Student: The target is IrrE N-terminal-like domain-containing protein: MTIEELLDSYGVELAYFDNELWPRPGIYIDEIKVVFVNKALSDESKKKVIFHELGHIDHDSSQYERRHEEFELQANRHMIRCLLEDEFDKVEDKHEFNYLSFMKRHNLKTTTDEVMVISEYYNLLDAV

The starting antibody Fv, numbered sequentially along each chain, is: VH: EVTLKESGPALVKPTQTLTLTCTFSGFSLSIIGVGEGWIRQPPGKALEWLANIYGSDFKLYNPSLKNRLTISKDTSKNQVVLTMTNMDPVDTATYYCARLIRLIIGVWGQGTMVTVSS VL: DIQMTQSPSSLSASVGDRVTITCLASEDILSSLAWYQQKPGKAPKLLIYAASTLESGVPSRFSGSGSGTDYTLTISSLQPEDFATYYCQQDNAIPRTFGGGTKVEIK

Structure prediction before any mutation:
Amino acid sequence: MTIEELLDSYGVELAYFDNELWPRPGIYIDEIKVVFVNKALSDESKKKVIFHELGHIDHDSSQYERRHEEFELQANRHMIRCLLEDEFDKVEDKHEFNYLSFMKRHNLKTTTDEVMVISEYYNLLDAV
Amino acid sequence: EVTLKESGPALVKPTQTLTLTCTFSGFSLSIIGVGEGWIRQPPGKALEWLANIYGSDFKLYNPSLKNRLTISKDTSKNQVVLTMTNMDPVDTATYYCARLIRLIIGVWGQGTMVTVSS
Amino acid sequence: DIQMTQSPSSLSASVGDRVTITCLASEDILSSLAWYQQKPGKAPKLLIYAASTLESGVPSRFSGSGSGTDYTLTISSLQPEDFATYYCQQDNAIPRTFGGGTKVEIK
């Protein structure tokens, strides 16, 4: 599923801003259904930010301060799932997938990232 | 019927602060996704976006002007106020307020001409 | 900032003519484009948003097309009330930017 298709399915628009305005990677504004992405990011980093911010679509913004760590982990898992789905569209045999190479390509470095990658990989294999 | 009307001074001296008020009816900023924005047009020149504000108090400013602009609202009075500091003759323009639906600039006020000169 | 270049800057046409106005963005704006009509002494009026979606109450003789960097406003049969200046505007990036305008005049 392309970024455009995913945005359409969520009913969310995409807009860009310069790092000068906000020195942040991006933000999802639920009131107006817009993901704002920092224009200075590489194309790969922009994609990761979009997938991460879309992971906030079902989060109650009034609870964000209290549930910050939980919501950020959920958004990060959503990002990882979207990145995996994007790569699954490109391979003939999903069982030959190398998650370490995937993590290197997408600059996913933490043990928490690795656990999520492995978990979401097998979830996607079961759904197929 | 949605209407918006700009009010404020027609003449401002250089270095002074401009304060413009948008008074509107037929919509409410308490409605999700509804906002108000400001756009200006110097005589004979292109339109320039200035700022947006929404019911949640989410605000966007034109980066080239962000240190000079402040936008605020009074939902009980159906008003939005734009303040622009350190006015200069190049800021001479017609200033419009407009209703936003998400990012779409839809219904515009009639505009108010502001001249900046000594 | 995304530069929006309109062409032509002005044109002369007769009632009944088909009129085409183009808008070129300096980079891909992902169809996040609006068209406005402005008559002298009046505020702009929204005609089209999202490149091709006609605003409610706008006559069907107006249409928008394009993608990527190249966008077009077409008036299929020009009417007396259509003599005005037309502006494009992108909202794919902050700051939101407008084209320089195209003045449509009576021939």

Tutor: Every structure and binding effect here is computed rather than measured.

Student: With H: and L: marking the antibody's chains and target residues unprefixed, is combining H:I31L, H:F58R and L:A93M harmful or helpful?

Tutor: Very harmful, by prediction. H:F58 rests against I29, I32 and F36, L:A93 touches Y16, and H:I31 has no steady contact. The variant cannot be placed reliably. Arginine probably suits that hydrophobic patch poorly, though any of the substitutions could contribute.

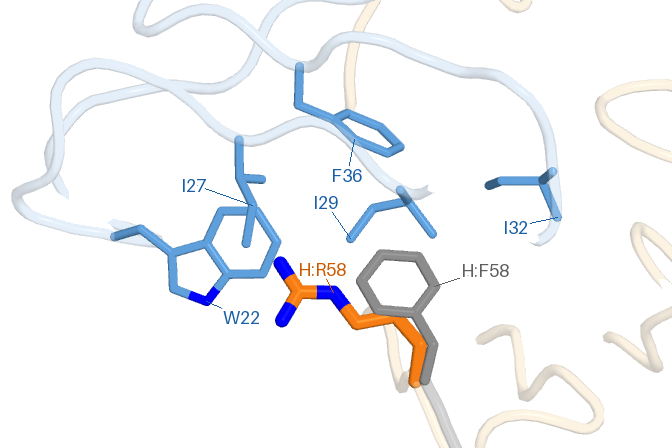
H:F58R is overlaid on the earlier pose near I29, I32 and F36, with the old side chain gray, the new orange and target residues blue. Throughout, dashed lines are the polar contacts of just the one model drawn; only those that persist from model to model count as bonds in the text.

Student: So if I introduce L:N92Y, does binding go down?

Tutor: Yes, predicted binding drops. L:N92 lies against the strand residue Y16, and their backbones hydrogen-bond. Tyrosine gives no convincing pose; perhaps its bulk disturbs that pairing.

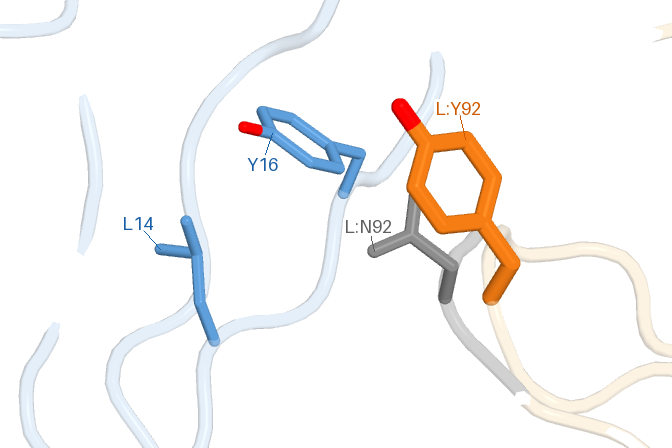
L:N92Y is shown with the target's L14 and Y16.

Student: I'm tempted to drop the design with H:G33Y, H:F58Y and L:N92S. Would I miss a better binder?

Tutor: No, predicted binding declines sharply, leaving no dependable pose. Besides altering the hydrophobic patch contact and Y16's partner, this design replaces H:G33, whose backbone bonds to that of E31. A ring may not fit where glycine sits.

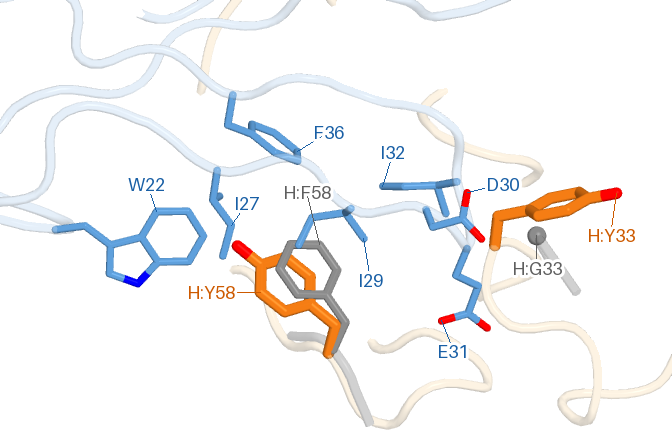
H:F58Y and H:G33Y are overlaid on the earlier pose near the target's I29, E31, I32 and F36.

Student: Does H:S56K with L:N92Y leave binding unchanged?

Tutor: No, computed binding falls steeply. H:S56 hydrogen-bonds to E31 and L:N92 to Y16, while the new contacts are uncertain. L:N92Y is already unfavorable alone, so this says little about lysine by itself.

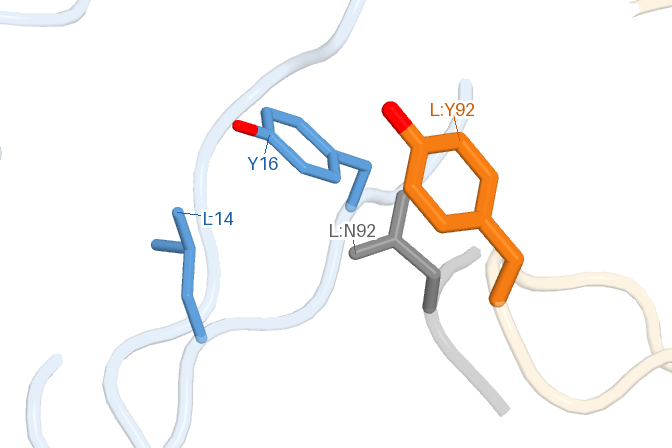
L:N92Y appears beside the target's L14 and Y16.

Student: Rank H:I32L plus H:F58K against the working design: which binds more strongly?

Tutor: The working design, still the starting sequence, is predicted to be far stronger. H:I32 leans on E31, and H:F58 covers the hydrophobic patch. With no trustworthy new pose, I can only suspect the cost of burying lysine's charge.

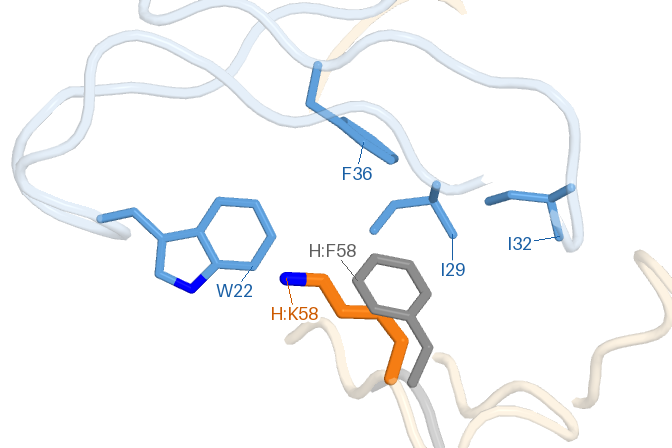
H:F58K is overlaid on the earlier pose near the target's W22, I29, I32 and F36.

Student: Is H:L103V harmful or helpful?

Tutor: Very harmful, the prediction suggests. H:L103, in CDR-H3, nestles against V34 on a target strand, and the variant has no reliable placement. Valine is also hydrophobic, but it is shorter and branches nearer the backbone, so reach and shape probably matter.

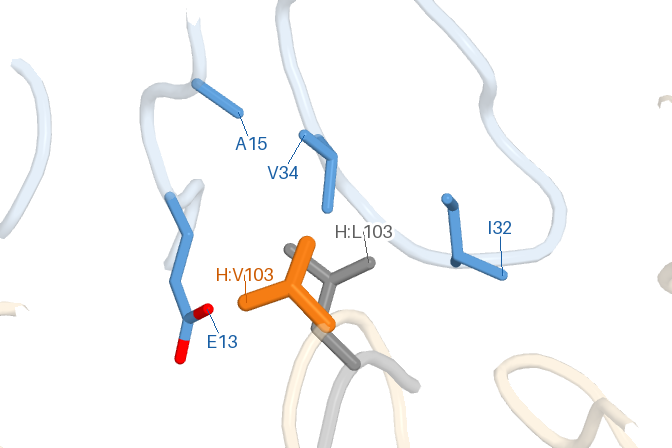
H:L103V is shown with the target's A15, I32 and V34.

Student: If I introduce L:S32K and L:I94F, does binding go down?

Tutor: No, predicted binding goes up, and this becomes the working design. L:S32 has no steady contact, whereas the longer lysine hydrogen-bonds to L14's backbone. L:F94 keeps the backbone bond with Y16 and packs against F36 instead of F17. Elsewhere, H:P63 meets E20, and H:R102 shifts its packing from K33 to E13. Either substitution could supply the gain.

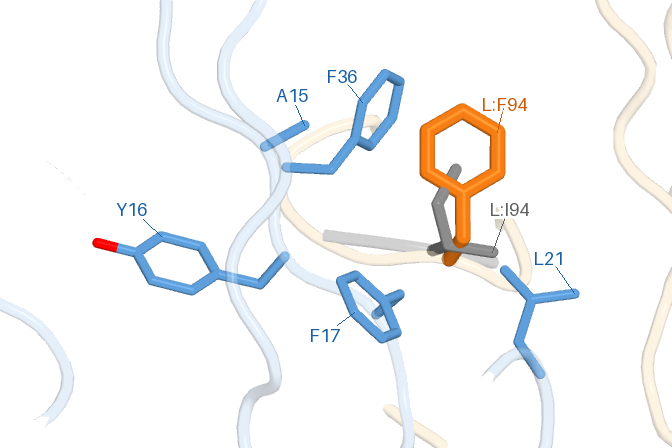
L:I94F is shown with the target's Y16, F17 and F36.

Student: Would skipping the combination of H:G33S, H:G55R and L:K32L mean missing a better binder?

Tutor: No, it is expected to bind far more weakly, and its pose is unresolved. Both glycines bond to E31 through their backbones, so added side chains may crowd it. Leucine also cannot make lysine's side-chain bond to L14.

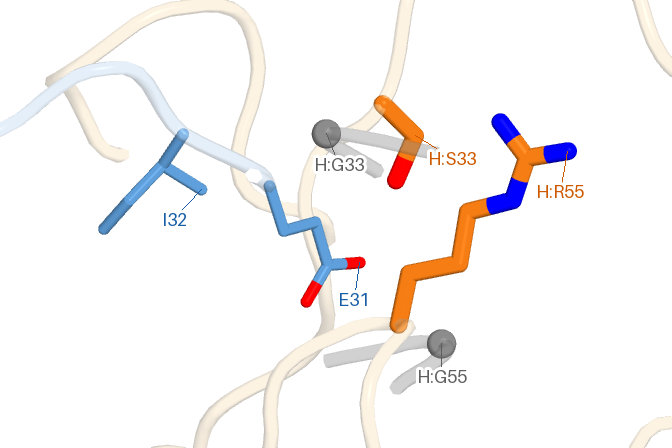
H:G55R and H:G33S are overlaid on the earlier pose near the target's E31 and I32.

Student: Do H:S56H, H:F58I and H:L103Y together leave binding unchanged?

Tutor: No, modelled binding goes far down. In the working design, H:S56 bonds to E31, H:F58 touches W22, I29 and F36, and H:L103 touches V34 and F36. No clear pose emerges; reshaping two contacts around F36 may spoil the fit.

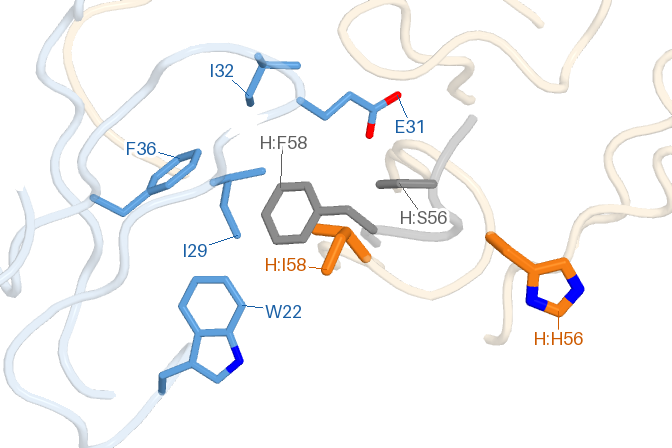
H:F58I and H:S56H are overlaid on the earlier pose near the target's W22, I29, E31 and F36.

Student: Which binds more strongly, H:F58L with L:N92R or the working design?

Tutor: The working design, by a wide predicted margin. Leucine lacks phenylalanine's broad face for W22 and F36, and arginine might upset the pairing with Y16. Both are inferences, since the variant's contacts are unclear.

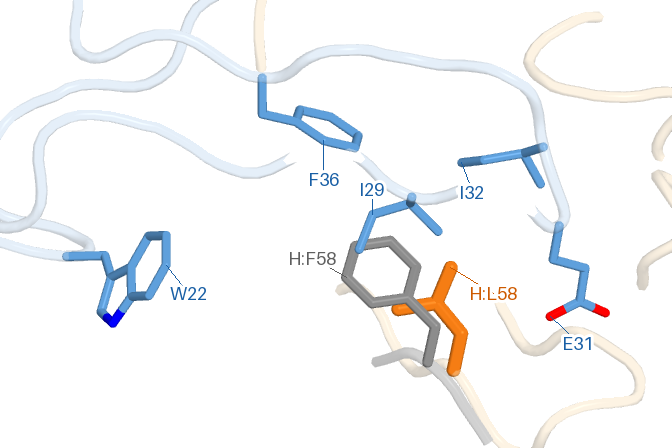
H:F58L is shown with the target's W22, I29 and F36.

Student: Is combining H:G33Y, H:L103F and L:P95R harmful or helpful?

Tutor: Strongly harmful in the prediction, with no settled pose. Larger residues replace the glycine beside E31, the leucine against V34 and F36, and a proline that only grazes D18. Crowding is plausible, and losing proline could also loosen CDR-L3.

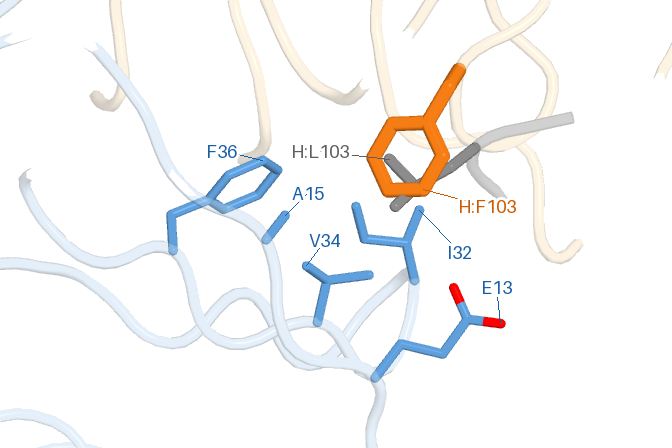
H:L103F is shown with the target's A15, V34 and F36.

Student: So if I introduce H:R102L, H:L103Y and L:E27F, does binding go down?

Tutor: Yes, computed binding drops heavily. H:R102 hydrogen-bonds to the backbones of G11, I32 and K33, and L:E27 forms a salt bridge with K39. Nonpolar side chains can do neither, and tyrosine may fit poorly against V34, though no reliable pose confirms this.

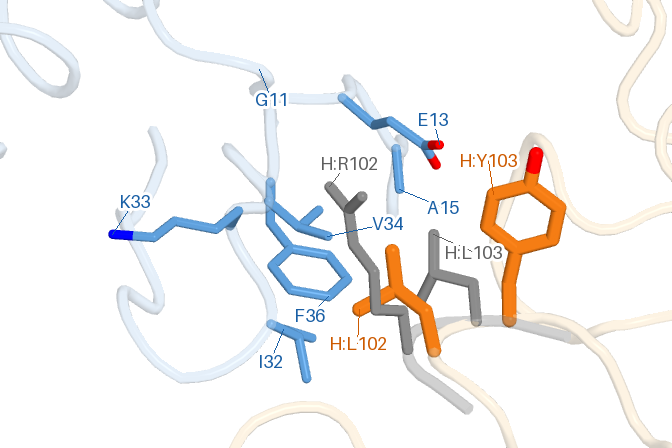
H:R102L and H:L103Y are overlaid on the earlier pose near the target's G11, I32, K33 and V34.

Student: I'm tempted to drop H:S56K alone from the panel. Would I miss a better binder?

Tutor: Yes, keep it; it is predicted to bind better and joins the working design. Serine's bonds to E31 disappear, and lysine finds no steady partner. H:W49 now meets L21, H:Y54 meets F36 and H:F58 meets I27, while H:L60 leaves F36. Lysine's own contacts don't explain the gain, though repacking might. Its earlier poor showing comes with L:N92Y and a different background.

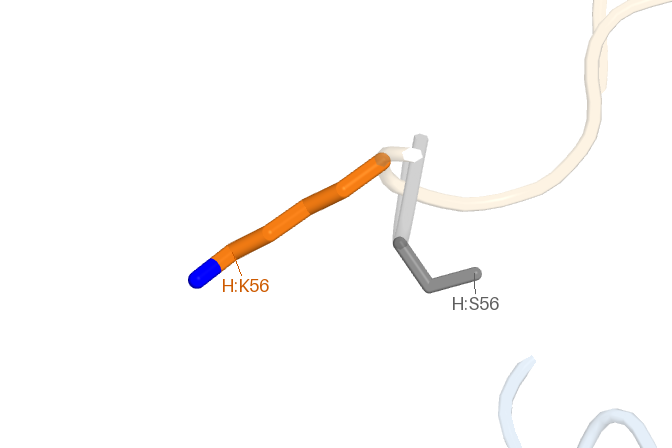
H:S56K is shown with the old binder overlaid on the new pose and no target residue close enough to draw.

Student: Do H:I32Q, H:E36V and L:F94I together leave binding unchanged?

Tutor: No, predicted binding goes up, and all three are kept. H:Q32 still rests against E31, and its amide can donate hydrogen bonds, fitting its new bonds to the D30 and E31 backbones. Neither H:E36 nor H:V36 steadily touches the target, so any effect there is presumably indirect. The restored L:I94 keeps the Y16 bond and F36 contact, loses the D18 bond, and trades F17 for L21. H:Y54 and H:K56 now engage E31, while the previous design's three added contacts vanish. No substitution can be credited separately.

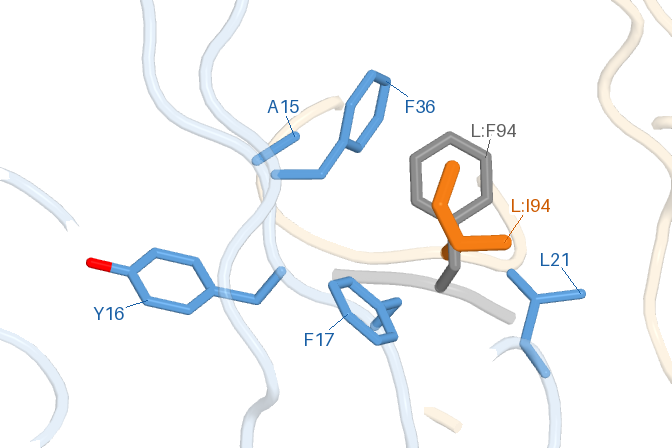
L:F94I is shown with the target's Y16, F17, L21 and F36.

Student: Which design ranks highest overall?

Tutor: This last one, carrying H:I32Q, H:E36V, H:S56K and L:S32K. It is predicted to bind far better than the start, with moderate confidence in its interface: VH: EVTLKESGPALVKPTQTLTLTCTFSGFSLSIQGVGVGWIRQPPGKALEWLANIYGKDFKLYNPSLKNRLTISKDTSKNQVVLTMTNMDPVDTATYYCARLIRLIIGVWGQGTMVTVSS VL: DIQMTQSPSSLSASVGDRVTITCLASEDILSKLAWYQQKPGKAPKLLIYAASTLESGVPSRFSGSGSGTDYTLTISSLQPEDFATYYCQQDNAIPRTFGGGTKVEIK

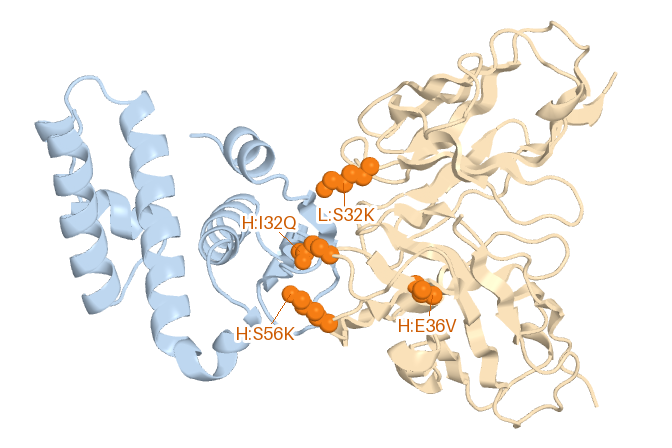
The final complex shows the target pale blue, the binder pale orange and side chains differing from the start as orange spheres.

Student: What does this target want from a binder?

Tutor: The predictions favor well-fitted hydrophobic side chains: H:F58 against W22, I29, I32 and F36, H:L103 against V34, and isoleucine or phenylalanine at L:94. Around these, they favor hydrogen bonds to the target's backbone from H:Q32, H:R102, L:K32 and L:N92, along with H:G33, H:G55 and H:K56 beside E31, and acidic L:E27 opposite K39.

The clearest substitutions to avoid are H:L103V and L:N92Y, each unfavorable alone. Replacing H:F58 or those glycines, or putting a ring at H:103, also fares badly, although that evidence comes only from combinations.